# Nanobody mutations against a YdeI/OmpD-associated family protein

The target is a YdeI/OmpD-associated family protein from Bacteroidota.

Target sequence, possibly a single domain: MTIKTGENGSWSILDEVEELVIPENLNDDFANSQGSFDYFNGLSKSTKKILLYWVISAKRKVTRRKRNLEIAENASKNLIPKQFR

Starting nanobody, numbered sequentially along the chain: QVQLVESGGGLVQAGGSLRLSCAVSGRTISNFGMGWFRQAPGKEREFVATISKSGGSTLYADSVKGRFTISRDTAKNMVFLQMNSLKIEDTALYYCAVDRSLSDSPSGNERRFDYWGQGTQVTVSS

A model of the two together, with the target as the first chain:
């Protein structure tokens, strides 16, 4: 697994979250869940950051994948994951 | 499914011009920055130009500043690269890609980009 930080150490998971970088698989999940991207994109910057950090901070790929799906599936229903409501 | 298709490449004399186009399907580009990258034979893929989702900010590699212009047409869901004063060194396979960031801040960091097209070949002859 490639580390998430940049080669020179200036790029961190906080930098990705601050720039609102969508994790690779999450974009695919949005594309497969009708309406989910529009809902997610309409959230406040702070809410987006909370959700993106929740995904990217997971240590295991399986957990990150699960969190991606949970975000996209709930967003298609105009909801954020229940632990954040 | 998001797909990007580059076109407009070809053979051109040094000093000439070409305009590359990138057609995006499966997603509106209105919410995303876009970028052009290139790969010459035997070299790593390198950043060329990127443009913010609003179109208000751009970045260029030093090697192309003043010669290349990135632009976008959100209504047509397209991105362009106008290449002027072409040099032999510009010979490469040119790719467009989608910036994964929802911010309006462009970046030349290849790791931030996804949904790479197949590329269009630009060959500059002397």
């Amino acid at each position: 697994m490639t580390i998430k930080t940049g080669e020179n150490g200036s790029w961190s998971i906080l930098d990705e979250v601050e720039e609102l970088v969508i994790p690779e698989n999450l974009n695919d999940d949005f594309a497969n869940s009708q309406g989910s991207f529009d809902y997610f994109n309409g959230l406040s910057k702070s809410t987006k950051k909370i959700l993106l950090y929740w995904v990217i901070s997971a240590k295991r790929k399986v957990t990150r994948r699960k969190r991606n799906l949970e975000i996209a599936e709930n967003a298609s229903k105009n909801l954020i994951p229940k632990q954040f409501r | 499914q998001v797909q990007l298709v580059e076109s407009g490449g070809g053979l051109v004399q040094a000093g000439g011009s070409l305009r590359l186009s990138c057609a995006v399907s499966g997603r509106t580009i209105s919410n995303f920055g876009m970028g052009w990258f290139r790969q010459a034979p035997g070299k790593e893929r390198e950043f060329v130009a990127t443009i913010s989702k609003s179109g208000g900010s751009t970045l260029y590699a030093d090697s192309v500043k003043g010669r290349f212009t990135i632009s976008r047409d959100t209504a047509k869901n397209m991105v362009f690269l106008q290449m002027n004063s072409l040099k032999i060194e510009d010979t490469a396979l040119y790719y467009c890609a989608v910036d994964r960031s929802l911010s309006d801040s462009p970046s030349g960091n290849e790791r931030r980009f996804d949904y790479w097209g197949q590329g269009t070949q630009v060959t500059v002859s002397s």

All structures and binding effects described here come from computation, and none has been measured.

## Round 1: I29L

I29L, in CDR1, is predicted to bind worse than the starting design. Neither side chain keeps steady contact with the target, but binder R27 loses its hydrogen bond to the backbone of target N27. The different branching of leucine may disturb the loop indirectly. The starting design remains the baseline.

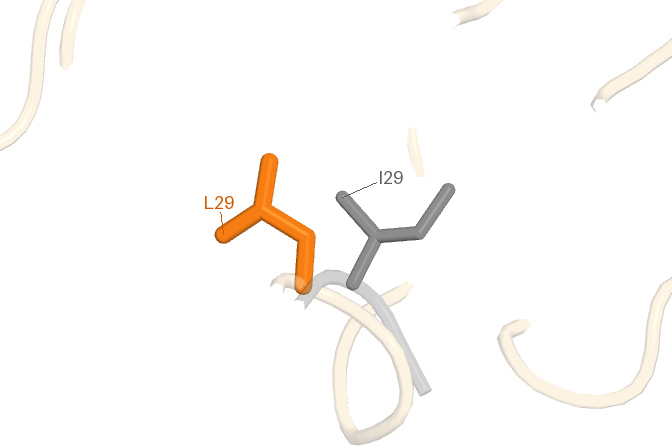
I29L, with no target residue near enough to draw; close-ups show the old side chain in gray, the new in orange and target residues in blue. In every panel, a dashed line is a polar contact in that particular model; the text follows the consensus of the predictions, so the two can differ.

## Round 2: N109R

With N109R, in CDR3, the modelled interface improves. Asparagine only grazes target W11, whereas arginine rests against it. A long side chain ending in a flat, positively charged group suits an indole ring, which may explain the gain. This variant becomes the baseline.

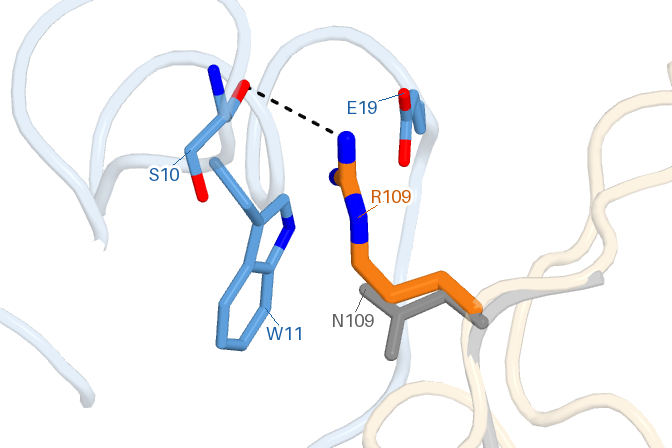
N109R with target S10, W11 and E19.

## Round 3: L102Y/Y115I

The CDR3 pair L102Y/Y115I is predicted to be strongly deleterious and is discarded. The variant cannot be placed reliably on the target. In the baseline, L102 forms a backbone hydrogen bond with target L20 and nestles among target L20, I22, F37, F40 and K48, while Y115 lies against target N27 and D28 and hydrogen-bonds to the latter. Tyrosine may be too large and polar for the first site, and isoleucine offers the second neither ring nor hydroxyl. Either could be responsible.

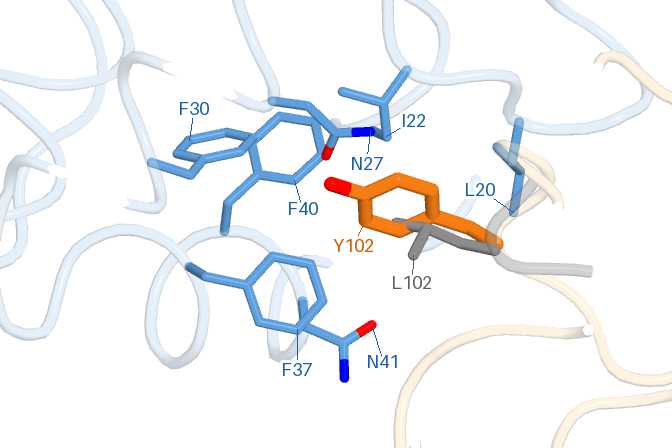
L102Y laid onto the earlier design's pose, with target L20, I22, N27, F30, F37, F40 and N41.

## Round 4: K53R

K53R, in CDR2, is predicted to be neutral. Arginine forms a hydrogen bond to target N41, where lysine had no lasting contact. However, binder R27 loses a hydrogen bond to target N27, and binder Y115 loses contacts with target N27 and the D28 backbone. Gain and losses may cancel, and K53 is retained.

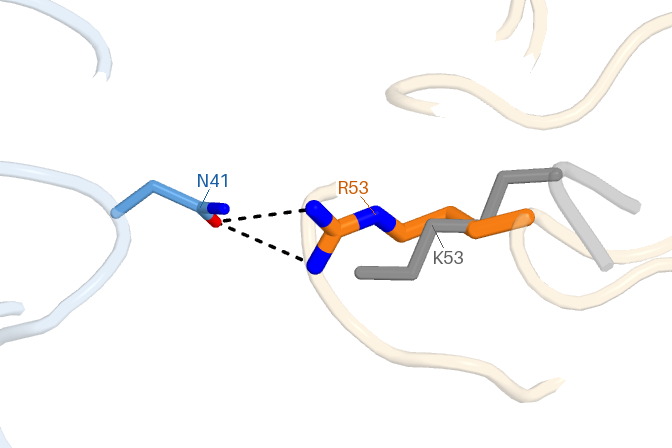
K53R with target N41.

## Round 5: S101T

The modelled interface deteriorates sharply with S101T, in CDR3, and no dependable binding arrangement emerges. Serine hydrogen-bonds to the backbone of target E19. Threonine also has a hydroxyl, so its extra methyl group probably cannot fit where the two chains run close together. The baseline stands.

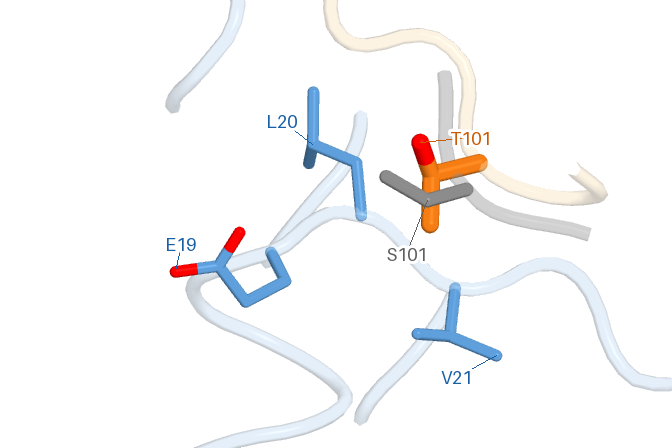
S101T with target E19, L20 and V21.

## Round 6: R27E/R112N

R27E/R112N is predicted to bind much worse, with its position on the target uncertain, and is dropped. In CDR1, R27 hydrogen-bonds to target N27; in CDR3, R112 forms a salt bridge with target E19 and leans on target V21. Removing positive charge and adding negative charge plausibly clashes with this acidic surface, though the two effects cannot be separated.

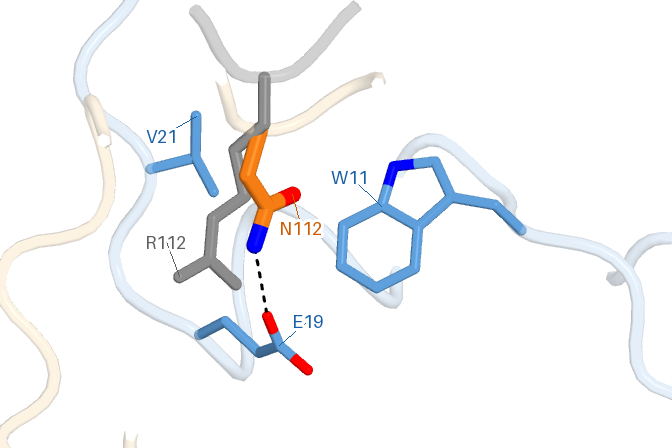
R112N with target W11, E19 and V21.

## Round 7: R100K/S103M

R100K/S103M, both in CDR3, is predicted to be highly deleterious. Lysine keeps the backbone pairing with target I22 and the contact with target V21, but loses arginine's side-chain hydrogen bond to the I22 backbone and its contact with target E24. Binder Y115 also loses part of its hold on target N27 and D28. Methionine reaches target E19, L20 and K45, improving on serine's marginal contact, but this apparently does not compensate. Neither mutation is kept.

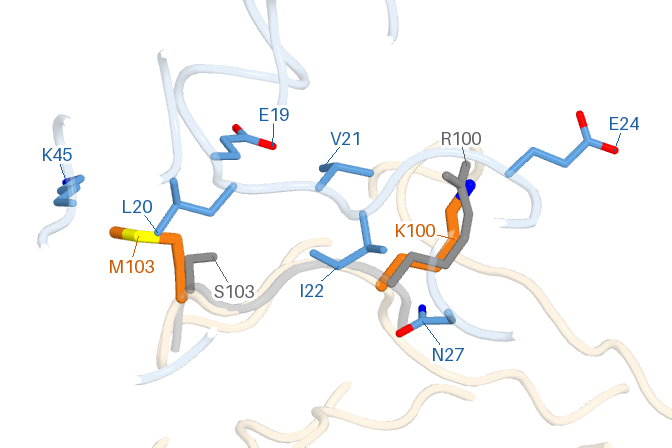
R100K/S103M with target E19, L20, V21, I22, E24, N27 and K45.

## Round 8: S101K/Y115L

S101K/Y115L is predicted to bind far worse, and the modelled complex is unreliable. Lysine puts a long chain where serine meets the target E19 backbone, and leucine cannot reproduce tyrosine's side-chain hydrogen bonding to target D28. Given round 5, the change at 101 might be enough by itself. The baseline is unchanged.

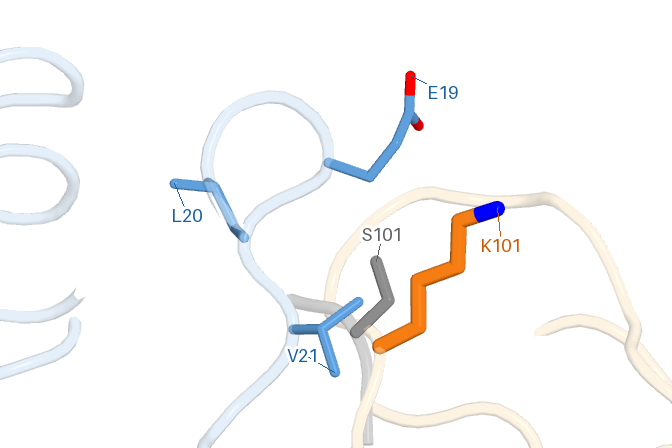
S101K with target E19, L20 and V21.

## Round 9: S101L

S101L alone is predicted to be severely deleterious, again leaving the binding mode unresolved. Leucine adds bulk and has no hydroxyl for the target E19 backbone. Together with S101T, this suggests a tight, polar site, and serine stays.

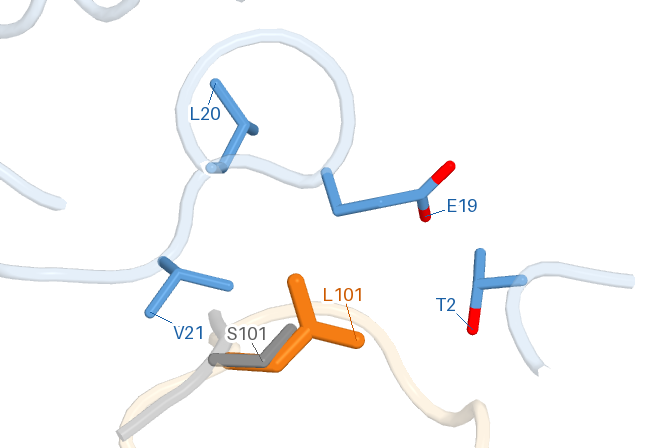
S101L with target T2, E19, L20 and V21.

## Round 10: S103L/D114N

The CDR3 pair S103L/D114N is predicted to bind better and becomes the baseline. Leucine settles against target E19 and L20, which serine scarcely reaches. Asparagine makes closer contact with target E24 than aspartate does. Added nonpolar contact and relief of repulsion between two acids are both plausible causes, but neither mutation is tested alone.

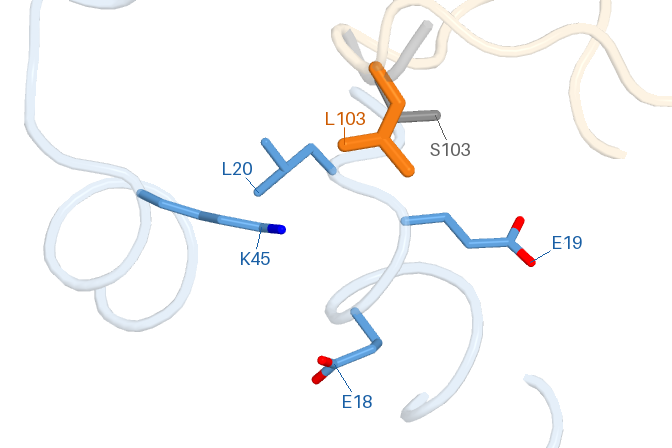
S103L with target E18, E19, L20 and K45.

## Round 11: R100M/R109N

R100M/R109N is predicted to be neutral and is not adopted. Methionine preserves the backbone pairing with target I22, but trades arginine's side-chain contacts with target V21, I22 and E24 for one with target N27. In this baseline R109 forms a salt bridge with target E19; asparagine instead lies against target W11. New hydrogen bonds from binder N114 to target E24 and from binder Y115 to target N27 may offset the losses.

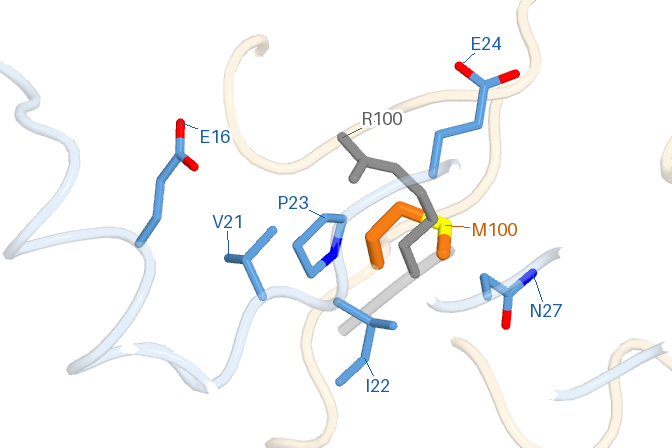
R100M with target E16, V21, I22, P23, E24 and N27.

## Round 12: K53R/R100M

With K53R/R100M, the modelled interface is essentially unchanged, and so is the baseline. R53 again hydrogen-bonds to target N41, while M100 keeps the backbone pairing and contacts target I22 and N27. Binder N114 and Y115 gain the same contacts as in round 11, suggesting that methionine leaves them more room near target E24.

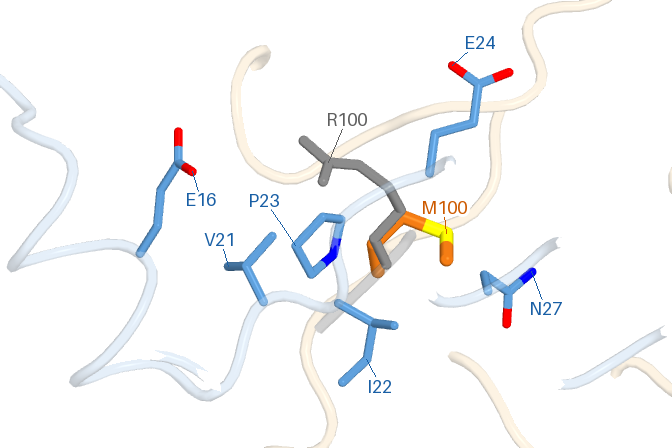
R100M with target E16, V21, I22, P23, E24 and N27.

## Round 13: K53R/R109N

K53R/R109N is predicted to bind much worse and is set aside. R53 only brushes target N41, and position 109 exchanges the salt bridge with target E19 for contact with target W11. Binder R100 and N114 both lose contact with target E24, although binder R27 gains a salt bridge with target D28. Both mutations appear in earlier neutral variants, and these shifts do not clearly explain so large a drop.

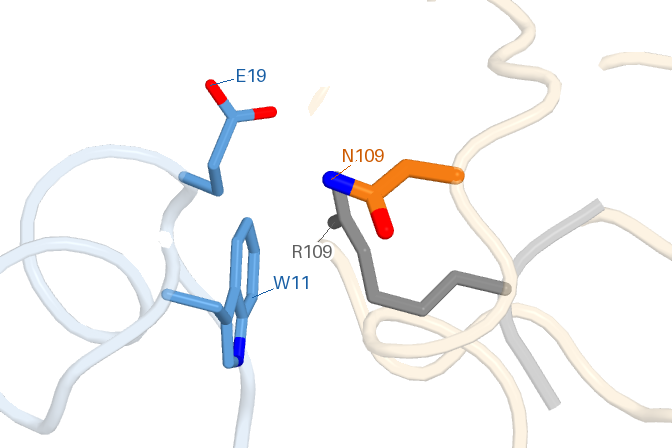
R109N with target W11 and E19.

## Round 14: R100W/S101V

The modelled interface deteriorates greatly with R100W/S101V, which yields no trustworthy placement and is not carried forward. Tryptophan puts a rigid ring system where flexible arginine lies along target V21, I22 and E24. Valine is branched like threonine and lacks the hydroxyl for the target E19 backbone, so it could account for the result without tryptophan.

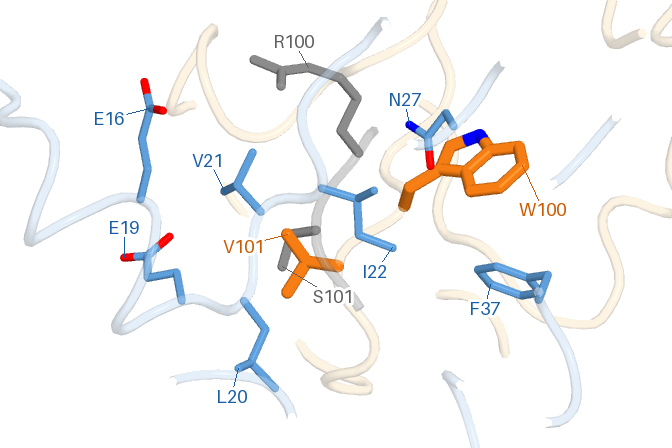
R100W/S101V with target E16, E19, L20, V21, I22, N27 and F37.

## Round 15: R100M/N114G

R100M/N114G is predicted to be beneficial and becomes the baseline. M100 keeps the backbone pairing with target I22 and rests against target I22 and N27. Glycine gives up most of asparagine's contact with target E24, but neighbouring Y115 now lies against E24 and hydrogen-bonds with it. Binder R27 loses a hydrogen bond to target N27. Since the other R100M variants are neutral, glycine may supply the room or flexibility that lets Y115 settle, though it is never tested alone.

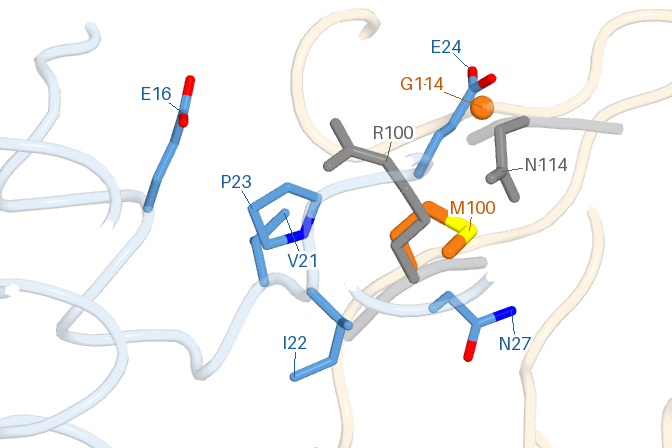
R100M/N114G with target E16, V21, I22, P23, E24 and N27.

## Round 16: S101G/L103F

S101G/L103F is predicted to bind far worse and is discarded. Glycine loses the hydrogen bond to the target E19 backbone and only skims target E19, L20 and V21. Phenylalanine extends leucine's contacts to target E18 and K45, and binder R27 regains its hydrogen bond to target N27. Loss of serine is the likelier cause, implying that small size alone is insufficient at 101, but phenylalanine may contribute.

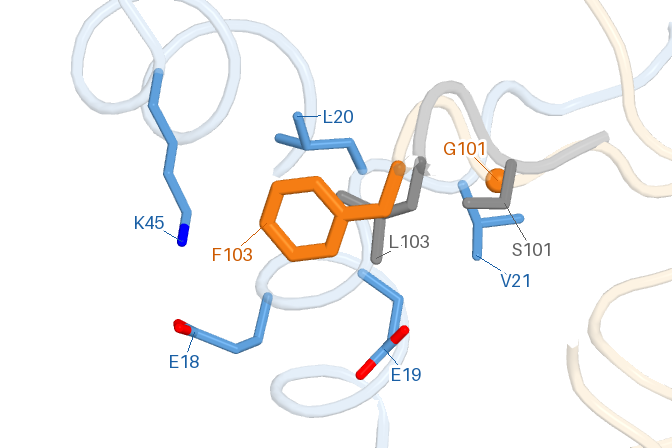
S101G/L103F with target E18, E19, L20, V21 and K45.

## Round 17: S30N/R109N

S30N/R109N is predicted to be neutral, so the baseline is retained. Position 30, in CDR1, has no persistent target contact with either residue. At 109, asparagine and arginine both lie against target W11, suggesting that arginine's earlier advantage depends on the surrounding sequence.

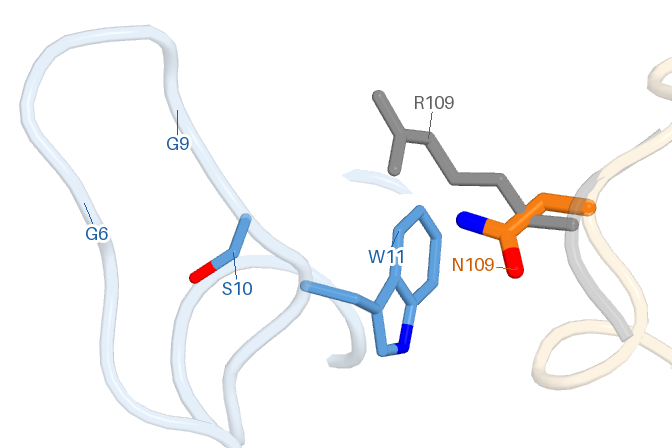
R109N with target G6, G9, S10 and W11.

## Final design

The best design is the round 15 variant, R100M/S103L/N109R/D114G relative to the start. It is predicted to bind far better than the starting nanobody, with a confidently modelled interface.

Final sequence: QVQLVESGGGLVQAGGSLRLSCAVSGRTISNFGMGWFRQAPGKEREFVATISKSGGSTLYADSVKGRFTISRDTAKNMVFLQMNSLKIEDTALYYCAVDMSLLDSPSGRERRFGYWGQGTQVTVSS

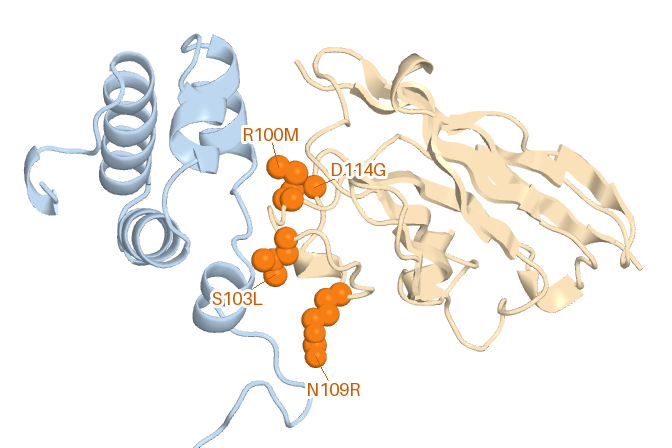
The final complex, with the target in pale blue, the binder in pale orange and side chains that differ from the start as orange spheres.

## What the predictions favor

The predictions favor a CDR3 that runs along the target's L20–I22 loop, with backbone hydrogen bonds from binder 100 and 102. Between them, they favor serine at 101, small and able to hydrogen-bond to the target E19 backbone. Leucine at 102 occupies the largely hydrophobic site formed by target L20, I22, F37, F40 and K48, while binder N31 and F32 also cover F37. The favored combinations have methionine at 100, leucine at 103 and glycine at 114, with Y115 providing a ring and hydrogen bonds at target E24, N27 and D28.

Around this core, binder R109, R111 and R112 contact target W11, with R112 also pairing with target E19, and binder R27 hydrogen-bonds to the target N27 backbone.

The predictions argue most clearly against replacing S101, even with threonine, and also disfavor I29L. Paired mutations give less specific warnings against a bulky aromatic at 100 or 102, lysine at 100, an aliphatic residue at 115, and loss of positive charge at 27 and 112. An added contact, such as that from binder R53 to target N41, need not improve predicted binding when others are lost.